The target was a recombinase from Desulfosporosinus metallidurans.

Target sequence: MINVVAYVRSNSDNQWDKSIDTQVRAIKEYAEKENLNIIEIYIDRAISAMDDNRTDFQRMIENSKLKTFEQVIVHKLDRFSRNRYDFDQYEQTLKKNGVDVRSVLESLDDSPESIIIT

Starting binder sequence: MSEEERRRREELRREAEESIRHARVRERELERLAREGGRLDPVDRSLVRYYIRYLGILDELIRRGGSEPDPVAEASGYIKDRLARLLALVR

The predicted pose of the binder on its target:
Amino acid sequence: MINVVAYVRSNSDNQWDKSIDTQVRAIKEYAEKENLNIIEIYIDRAISAMDDNRTDFQRMIENSKLKTFEQVIVHKLDRFSRNRYDFDQYEQTLKKNGVDVRSVLESLDDSPESIIIT
Amino acid sequence: MSEEERRRREELRREAEESIRHARVRERELERLAREGGRLDPVDRSLVRYYIRYLGILDELIRRGGSEPDPVAEASGYIKDRLARLLALVR
């Protein structure tokens, strides 16, 4: 069983706390199916534009240097980043630390659009 | 205070009330674990840390919108502090 973390973020299209619970539930189910050990969940919620610094996302990136987990699980790739440049940058950083990004929904939906982030 | 500001504060209050309900579930579990000596699993620990941060932010944002004490902001701050104390007591 390999160690993984999850990253969960509220979407501006989702205005209630339930999306966090839904993402956590989906990720737990995915991890059980894949025999993965979740050691931590990093959670960001944007309440105002000035507070959306993705504090837990940045903490996750920094902690990847410790090499205590091998994957980051997200519910959908747009939770990881909505910007193609931003996604490529952080995915490369994680890869250097031996960490792969995995998605619950894109693993089920194998279409090119599932990777496009805007 | 403008109508837009009033509407925003009401939205923050509704969010805080919902988050308090969820945080209270975590509070009860932490109280049980503290009494019984059980271990808090990593997912639940992460969620508790999230609610501590989130209720603190809601407390602050609701207070910014008014000059008077706000019961929902006060409750948010109280539950945040409660969770932090309990988290320190569990393994």
């Amino acid at each position: 069983m390999i160690n993984v973390v999850a990253y969960v973020r509220s979407n501006s299209d989702n205005q209630w706390d339930k999306s966090i619970d839904t993402q956590v539930r989906a990720i737990k189910e995915y991890a059980e199916k894949e025999n993965l050990n979740i050691i931590e969940i990093y959670i960001d919620r944007a309440i105002s534009a000035m507070d959306d610094n993705r504090t837990d996302f940045q903490r996750m990136i920094e902690n990847s240097k410790l090499k205590t987990f091998e994957q980051v699980i997200v519910h959908k790739l747009d939770r990881f980043s909505r910007n193609r440049y931003d996604f490529d940058q952080y995915e490369q950083t994680l890869k250097k630390n031996g960490v792969d990004v995995r998605s619950v929904l894109e693993s089920l939906d194998d279409s090119p659009e599932s990777i496009i982030i805007t | 205070m403008s109508e837009e500001e009033r509407r925003r504060r009401e939205e923050l209050r509704r969010e805080a009330e919902e988050s308090i309900r969820h945080a209270r579930v975590r509070e009860r579990e932490l109280e049980r674990l503290a009494r019984e000596g059980g271990r808090l699993d990593p997912v639940d620990r992460s969620l508790v840390r999230y609610y501590i941060r989130y209720l603190g932010i809601l407390d602050e944002l609701i207070r910014r919108g008014g000059s008077e004490p706000d019961p929902v902001a006060e409750a948010s701050g109280y539950i945040k502090d409660r969770l932090a104390r309990l988290l320190a007591l569990v393994r």

All structures and changes in binding described here were computed, and none was measured in the laboratory.

When the starting binder, which served as the template, took on the substitution of serine 46 to tryptophan, the predicted result was a loss of binding. Ser46, in the binder's second helix, had hydrogen-bonded to the backbone of target Ile41. Tryptophan packed against target Glu40 and Ile41 without that bond, and binder Pro42 and Arg53 lost contact with target Ile39 and Asp44, respectively. Despite new contacts from the first helix, the bulky ring probably fitted this strand less well than a small hydroxyl.

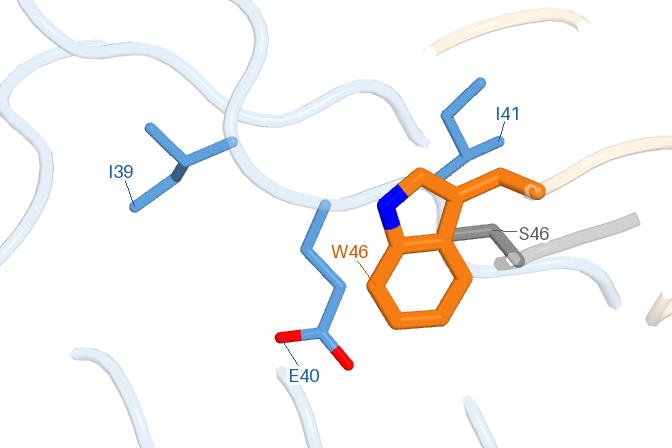
Serine 46 to tryptophan near target Ile39, Glu40 and Ile41, with the old side chain gray, the new one orange and target residues blue. Each close-up shows one of several predicted models, with close polar atoms joined by dashes; only those that persist from model to model count as bonds in the text.

With tyrosine 54 changed to glutamate, binding was expected to be compromised. This second-helix tyrosine had hydrogen-bonded to target Arg45 and packed against both it and Ile47. Glutamate formed a salt bridge with Arg45 and touched target Trp16, but neither it nor binder Leu61 retained contact with Ile47. The charge pair apparently did not repay the cost of placing a carboxylate at a partly nonpolar site.

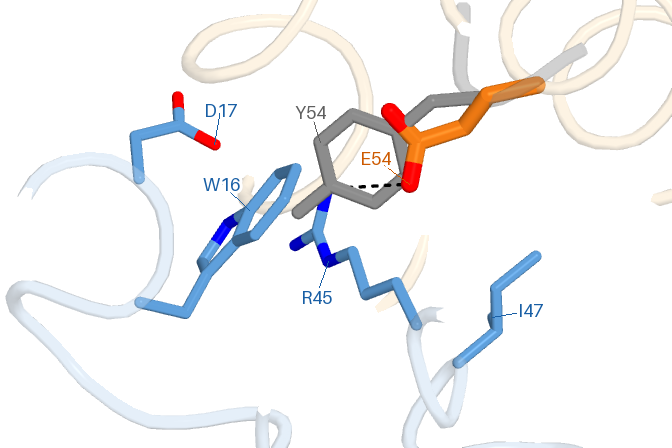
Tyrosine 54 to glutamate, with target Trp16, Asp17, Arg45 and Ile47.

The next design combined valine 43 to isoleucine, arginine 53 to leucine, tyrosine 54 to phenylalanine and isoleucine 57 to threonine, and its predicted hold was about as firm as the template's. Ile43 and Phe54 of the binder preserved their predecessors' packing, while Thr57 only grazed target Ile47. Leu53 gave up salt bridges to target Asp44 and Asp56, although binder Arg49 now paired with Asp56, perhaps in compensation. None of these substitutions was retained.

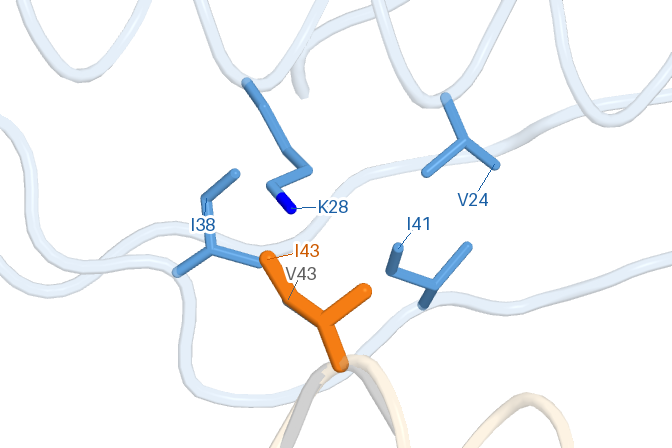
Valine 43 to isoleucine, with target Val24, Lys28, Ile38 and Ile41.

A variant carrying glutamate 15 to arginine, histidine 22 to glutamate, tyrosine 54 to glutamate and leucine 58 to tyrosine was predicted to associate less readily than the template. Binder Arg15 formed a salt bridge with target Asp13, both new glutamates paired with target Arg45, and binder Tyr58 packed on target Ile47. Binder Glu11, however, lay near the like-charged target Asp13. Glu54 had been unfavorable alone and may have contributed again, but the effects could not be separated.

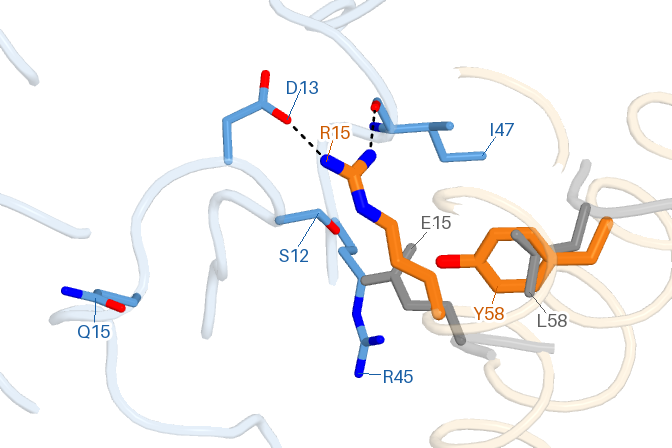
Glutamate 15 to arginine and leucine 58 to tyrosine, with target Ser12, Asp13, Gln15, Arg45 and Ile47.

Substituting tyrosine 54 to asparagine resulted in essentially no change in predicted binding. The small, neutral amide made only glancing contact with target Arg45 and Ile47, so the contacts did not explain this tolerance. It suggested that the earlier penalty for glutamate involved more than removal of the ring, possibly the charge itself.

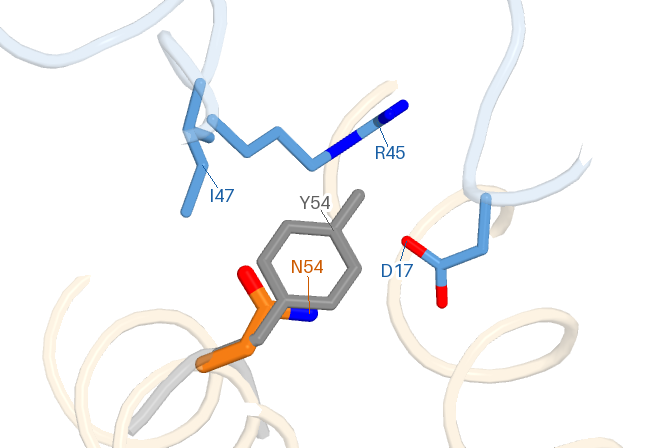
Tyrosine 54 to asparagine, with target Asp17, Arg45 and Ile47.

When glutamate 15 was changed to glutamine, modelled binding improved. The glutamate, in the binder's first helix, had scarcely reached target Arg45 and Ile47, whereas glutamine hydrogen-bonded to Arg45 and to the Ile47 backbone. An amide can donate hydrogen bonds as well as accept them, which probably suited this site better than a carboxylate of similar size. This design became the template.

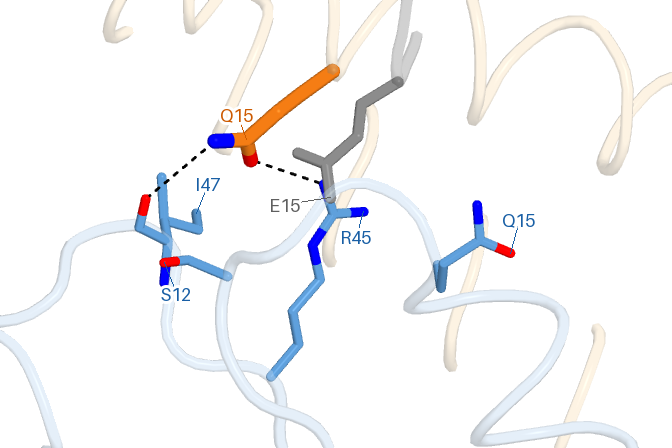
Glutamate 15 to glutamine, with target Ser12, Gln15, Arg45 and Ile47.

With glutamate 11 to alanine, arginine 26 to isoleucine, isoleucine 57 to methionine and leucine 61 to glutamate, the computed hold was far looser than that of the new template. Binder position 11 made no steady contact in either form, and Met57 still packed on target Ile47. However, binder Ile26 lost the salt bridge to target Asp21, and Glu61 largely withdrew from Ile47. The hydrogen bond from binder Ser19 to target Arg45 also disappeared. Losses in both helices may have added together.

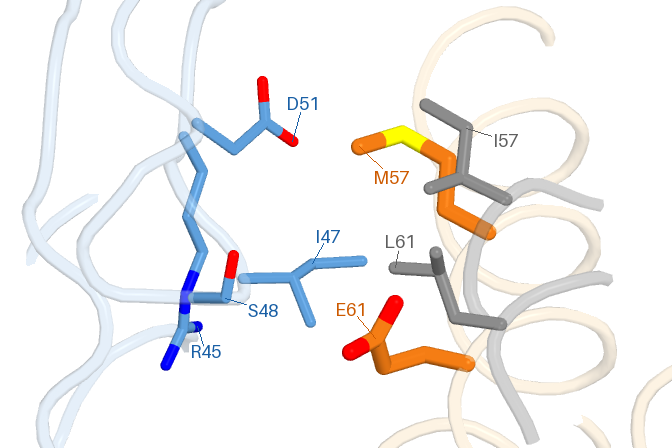
Isoleucine 57 to methionine and leucine 61 to glutamate, with target Arg45, Ile47, Ser48 and Asp51.

The arginine 8 to lysine variant was expected to associate about as readily as the template and was not adopted. Arg8, early in the binder's first helix, had hydrogen-bonded to the backbone of target Ile47, while lysine kept the charge but found no steady partner. That bond therefore seemed to contribute little.

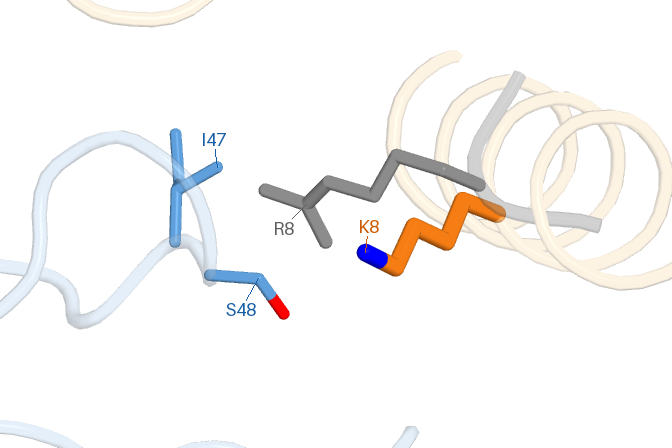
Arginine 8 to lysine, with target Ile47 and Ser48.

When the binder took on arginine 8 to leucine, glutamate 11 to valine, serine 19 to glutamate and arginine 53 to isoleucine, the predicted result was a large loss of binding. The binder shifted on the target. Its Leu8 packed on target Ser12 and Ile47, Val11 brushed Ser12, and Glu19 formed a salt bridge with target Arg45 but also lay against the acidic Asp21. Ile53 lost all of the arginine's contacts, including those with target Asp44 and Asp56. Since an earlier combination had tolerated leucine there, position 53 could not be singled out.

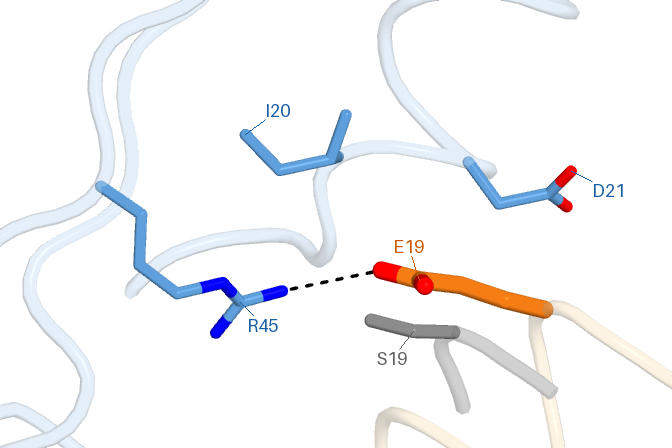
Serine 19 to glutamate near target Ile20, Asp21 and Arg45, with the old binder laid onto the new pose.

With leucine 47 changed to alanine, binding was likely to be compromised, according to the prediction. This second-helix leucine had only lightly touched target Ile20, Val24 and Ile43, and alanine made no steady contact with them. Even loose coverage of this hydrophobic patch thus appeared to be useful.

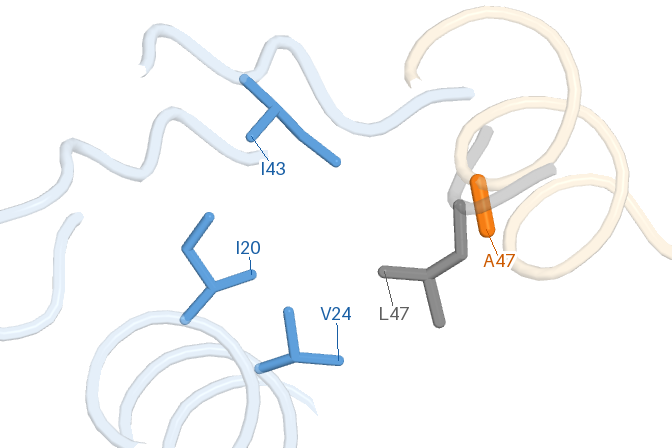
Leucine 47 to alanine, with target Ile20, Val24 and Ile43.

Judged against the template, the valine 43 to glutamate design had a far looser predicted hold. Binder Val43 had nestled against target Lys28, Ile38 and Ile41, whereas the variant could not be placed on the target with confidence. Burying a charge against the isoleucines was probably too costly, even with a lysine nearby, a reading consistent with the earlier tolerance of isoleucine at this position.

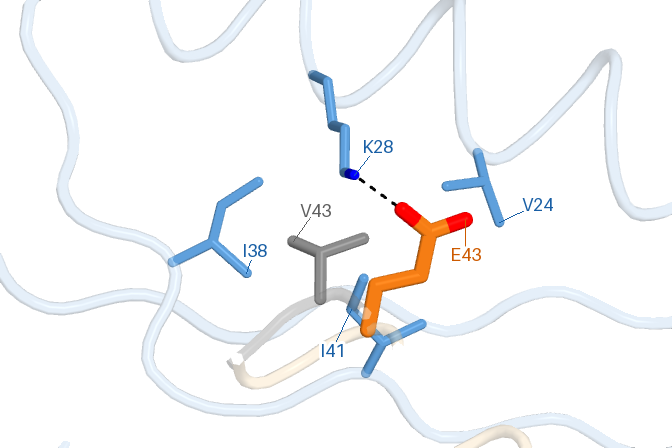
Valine 43 to glutamate, with target Val24, Lys28, Ile38 and Ile41.

A design bearing glutamine 15 to methionine, arginine 49 to lysine, tyrosine 50 to histidine and tyrosine 54 to histidine was computed to associate less readily. Binder Met15 exchanged the hydrogen bonds to target Arg45 and Ile47 for packing on Ser12 and Ile47, and Lys49 no longer approached the like-charged target Arg59. Binder His50 kept contact with target Ile43 but not Arg45, while His54 still engaged Arg45 and Ile47. Reduced contact around Arg45 was a plausible cause, though no substitution was isolated.

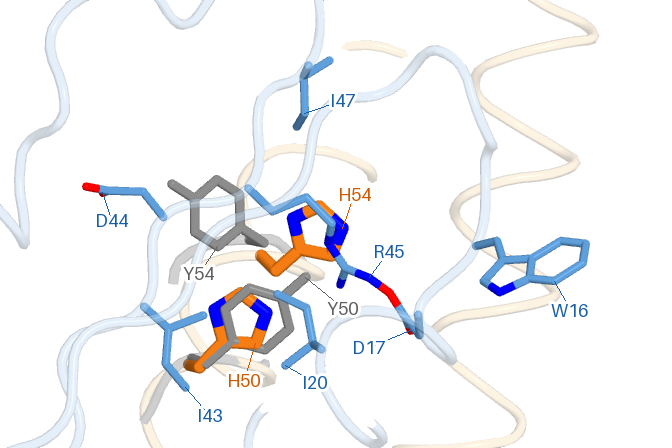
Tyrosine 50 to histidine and tyrosine 54 to histidine, with target Trp16, Asp17, Ile20, Ile43, Asp44, Arg45 and Ile47.

Substituting tyrosine 54 to leucine resulted in a loss of modelled binding. Leucine packed on target Trp16 and Ile47 but abandoned Arg45, including the hydrogen bond to its backbone. The pose shifted, bringing binder Ile57 and Leu61 onto target Met50 and breaking the bond between binder Ser19 and target Arg45. Hydrophobicity alone seemed insufficient here, as the tolerated asparagine and phenylalanine had both kept at least some contact with Arg45.

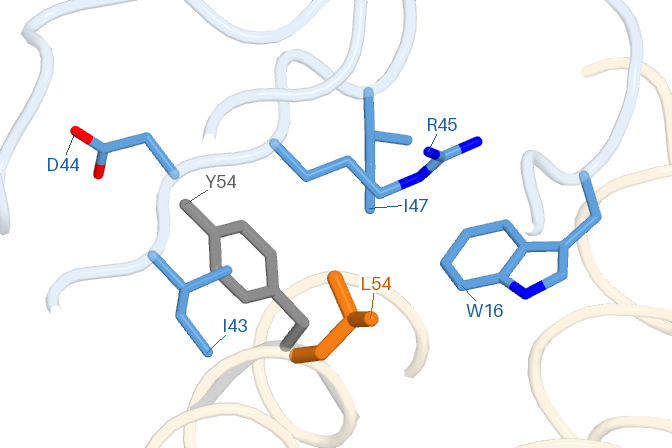
Tyrosine 54 to leucine, with target Trp16, Ile43, Asp44, Arg45 and Ile47.

When tyrosine 54 to glutamate was introduced into the Gln15 template, predicted binding was severely compromised. The salt bridge to target Arg45 formed again, but the backbone hydrogen bond and the packing on Arg45 and Ile47 were lost. Binder Ser19, Tyr51 and Arg53 also lost contacts with target Arg45, Asp17 and Thr55, respectively. The larger penalty suggested that this template relied more on the arrangement around Arg45.

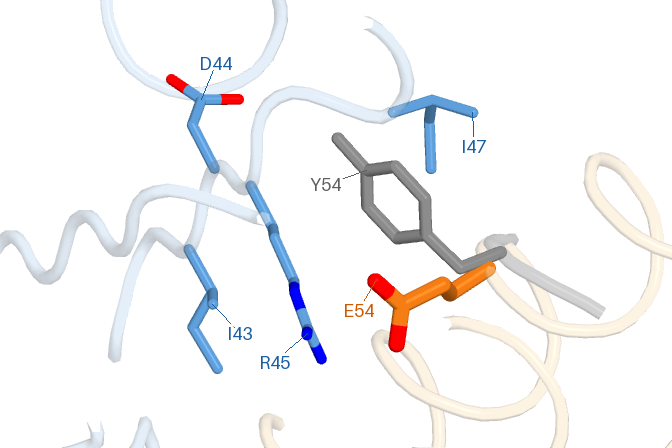
Tyrosine 54 to glutamate in the Gln15 template, with target Ile43, Asp44, Arg45 and Ile47.

With proline 42 to lysine, serine 46 to tyrosine, tyrosine 50 to leucine and tyrosine 54 to valine, the expected hold was far looser than the template's. The original residues had lined the binder's second helix, contacting target Ile39, Ile41, Ile43, Arg45 and Ile47. No reliable binding arrangement emerged, so new contacts could not be assessed. Bulk at position 46 and an aliphatic residue at 54 both resembled earlier unfavorable substitutions and may have contributed.

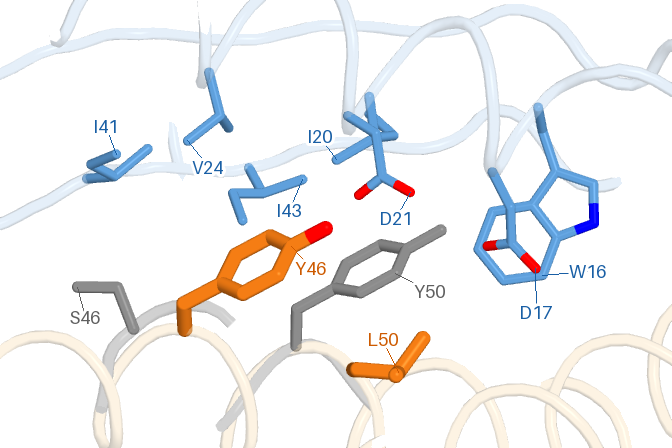
Serine 46 to tyrosine and tyrosine 50 to leucine, with the variant laid onto the template's pose near target Trp16, Asp17, Ile20, Asp21, Val24, Ile41 and Ile43.

The variant combining histidine 22 to tyrosine, glutamate 29 to arginine, leucine 58 to phenylalanine and alanine 84 to glutamate was predicted to associate more readily, and it became the template. Binder Tyr22 extended the histidine's contact with target Asp17 to Lys18 and Asp21. Binder Phe58 packed on target Arg45 and Ile47, which leucine had merely skimmed, although binder Ile57 lost its contact with Ile47. Binder Glu18 also engaged target Trp16 and the Asp17 backbone. Because positions 29 and 84 made no steady contact, the larger rings were the likelier contributors, but neither was tested alone.

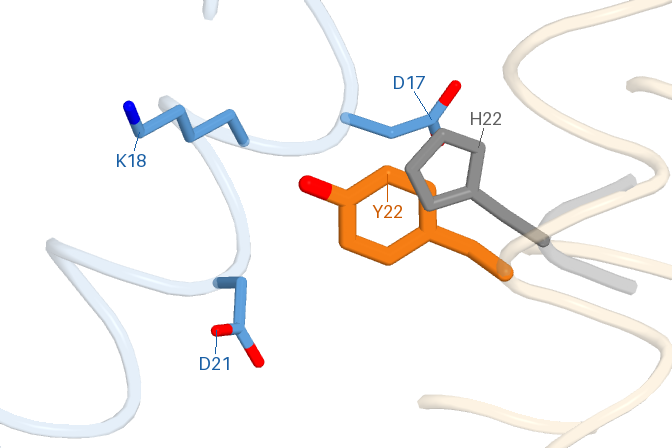
Histidine 22 to tyrosine, with target Asp17, Lys18 and Asp21.

Substituting leucine 12 to glutamate resulted in no appreciable change in computed binding, and the template was kept. This first-helix position only brushed the target, at Ile47 before and Ala49 afterward, and was probably peripheral enough to accommodate a charge. Elsewhere, binder Arg49 gained a salt bridge to target Glu40, while binder Arg53 lost its packing on target Thr55.

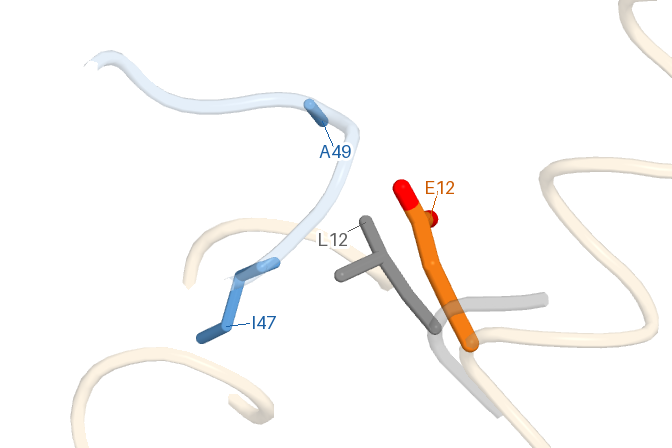
Leucine 12 to glutamate, with target Ile47 and Ala49.

The best design overall carried glutamate 15 to glutamine, histidine 22 to tyrosine, glutamate 29 to arginine, leucine 58 to phenylalanine and alanine 84 to glutamate. It was predicted to bind better than the starting binder, through a confidently modelled interface.

Final binder sequence: MSEEERRRREELRRQAEESIRYARVRERRLERLAREGGRLDPVDRSLVRYYIRYLGIFDELIRRGGSEPDPVAEASGYIKDRLERLLALVR

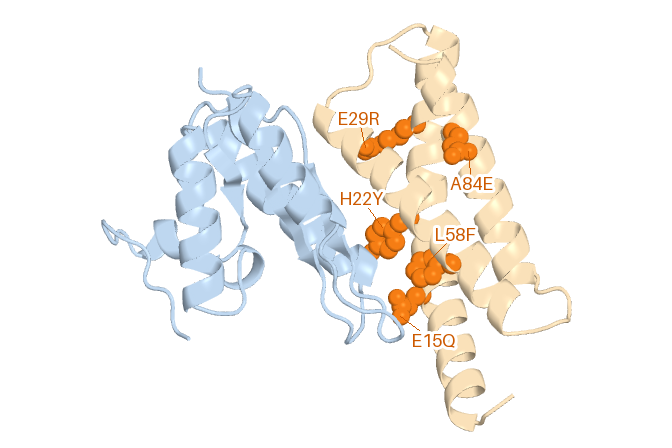
The final complex, with the target pale blue, the binder pale orange and side chains that differ from the start shown as orange spheres.

Taken together, the predictions favored a second helix that followed the target surface from Ile38 to Ile47. This called for a compact hydrophobic residue at binder position 43, a small hydrogen-bonding one at 46, and leucine rather than alanine at 47. Binder Tyr50, Tyr54 and Phe58 packed around target Arg45 and its neighboring isoleucines, although asparagine at 54 was tolerated in the starting binder. Binder Arg53 paired with target Asp44 and Asp56 but was not always required.

In the first helix, the predictions favored a neutral amide at position 15, hydrogen-bonding to target Arg45, and, less certainly, tyrosine at 22 against target Asp17, Lys18 and Asp21. Binder positions 8 and 12 were permissive of the single substitutions tried. The features to avoid were glutamate at 43 or 54, leucine at 54 and bulk at 46, and a new salt bridge to target Arg45 was not by itself enough to improve predicted binding.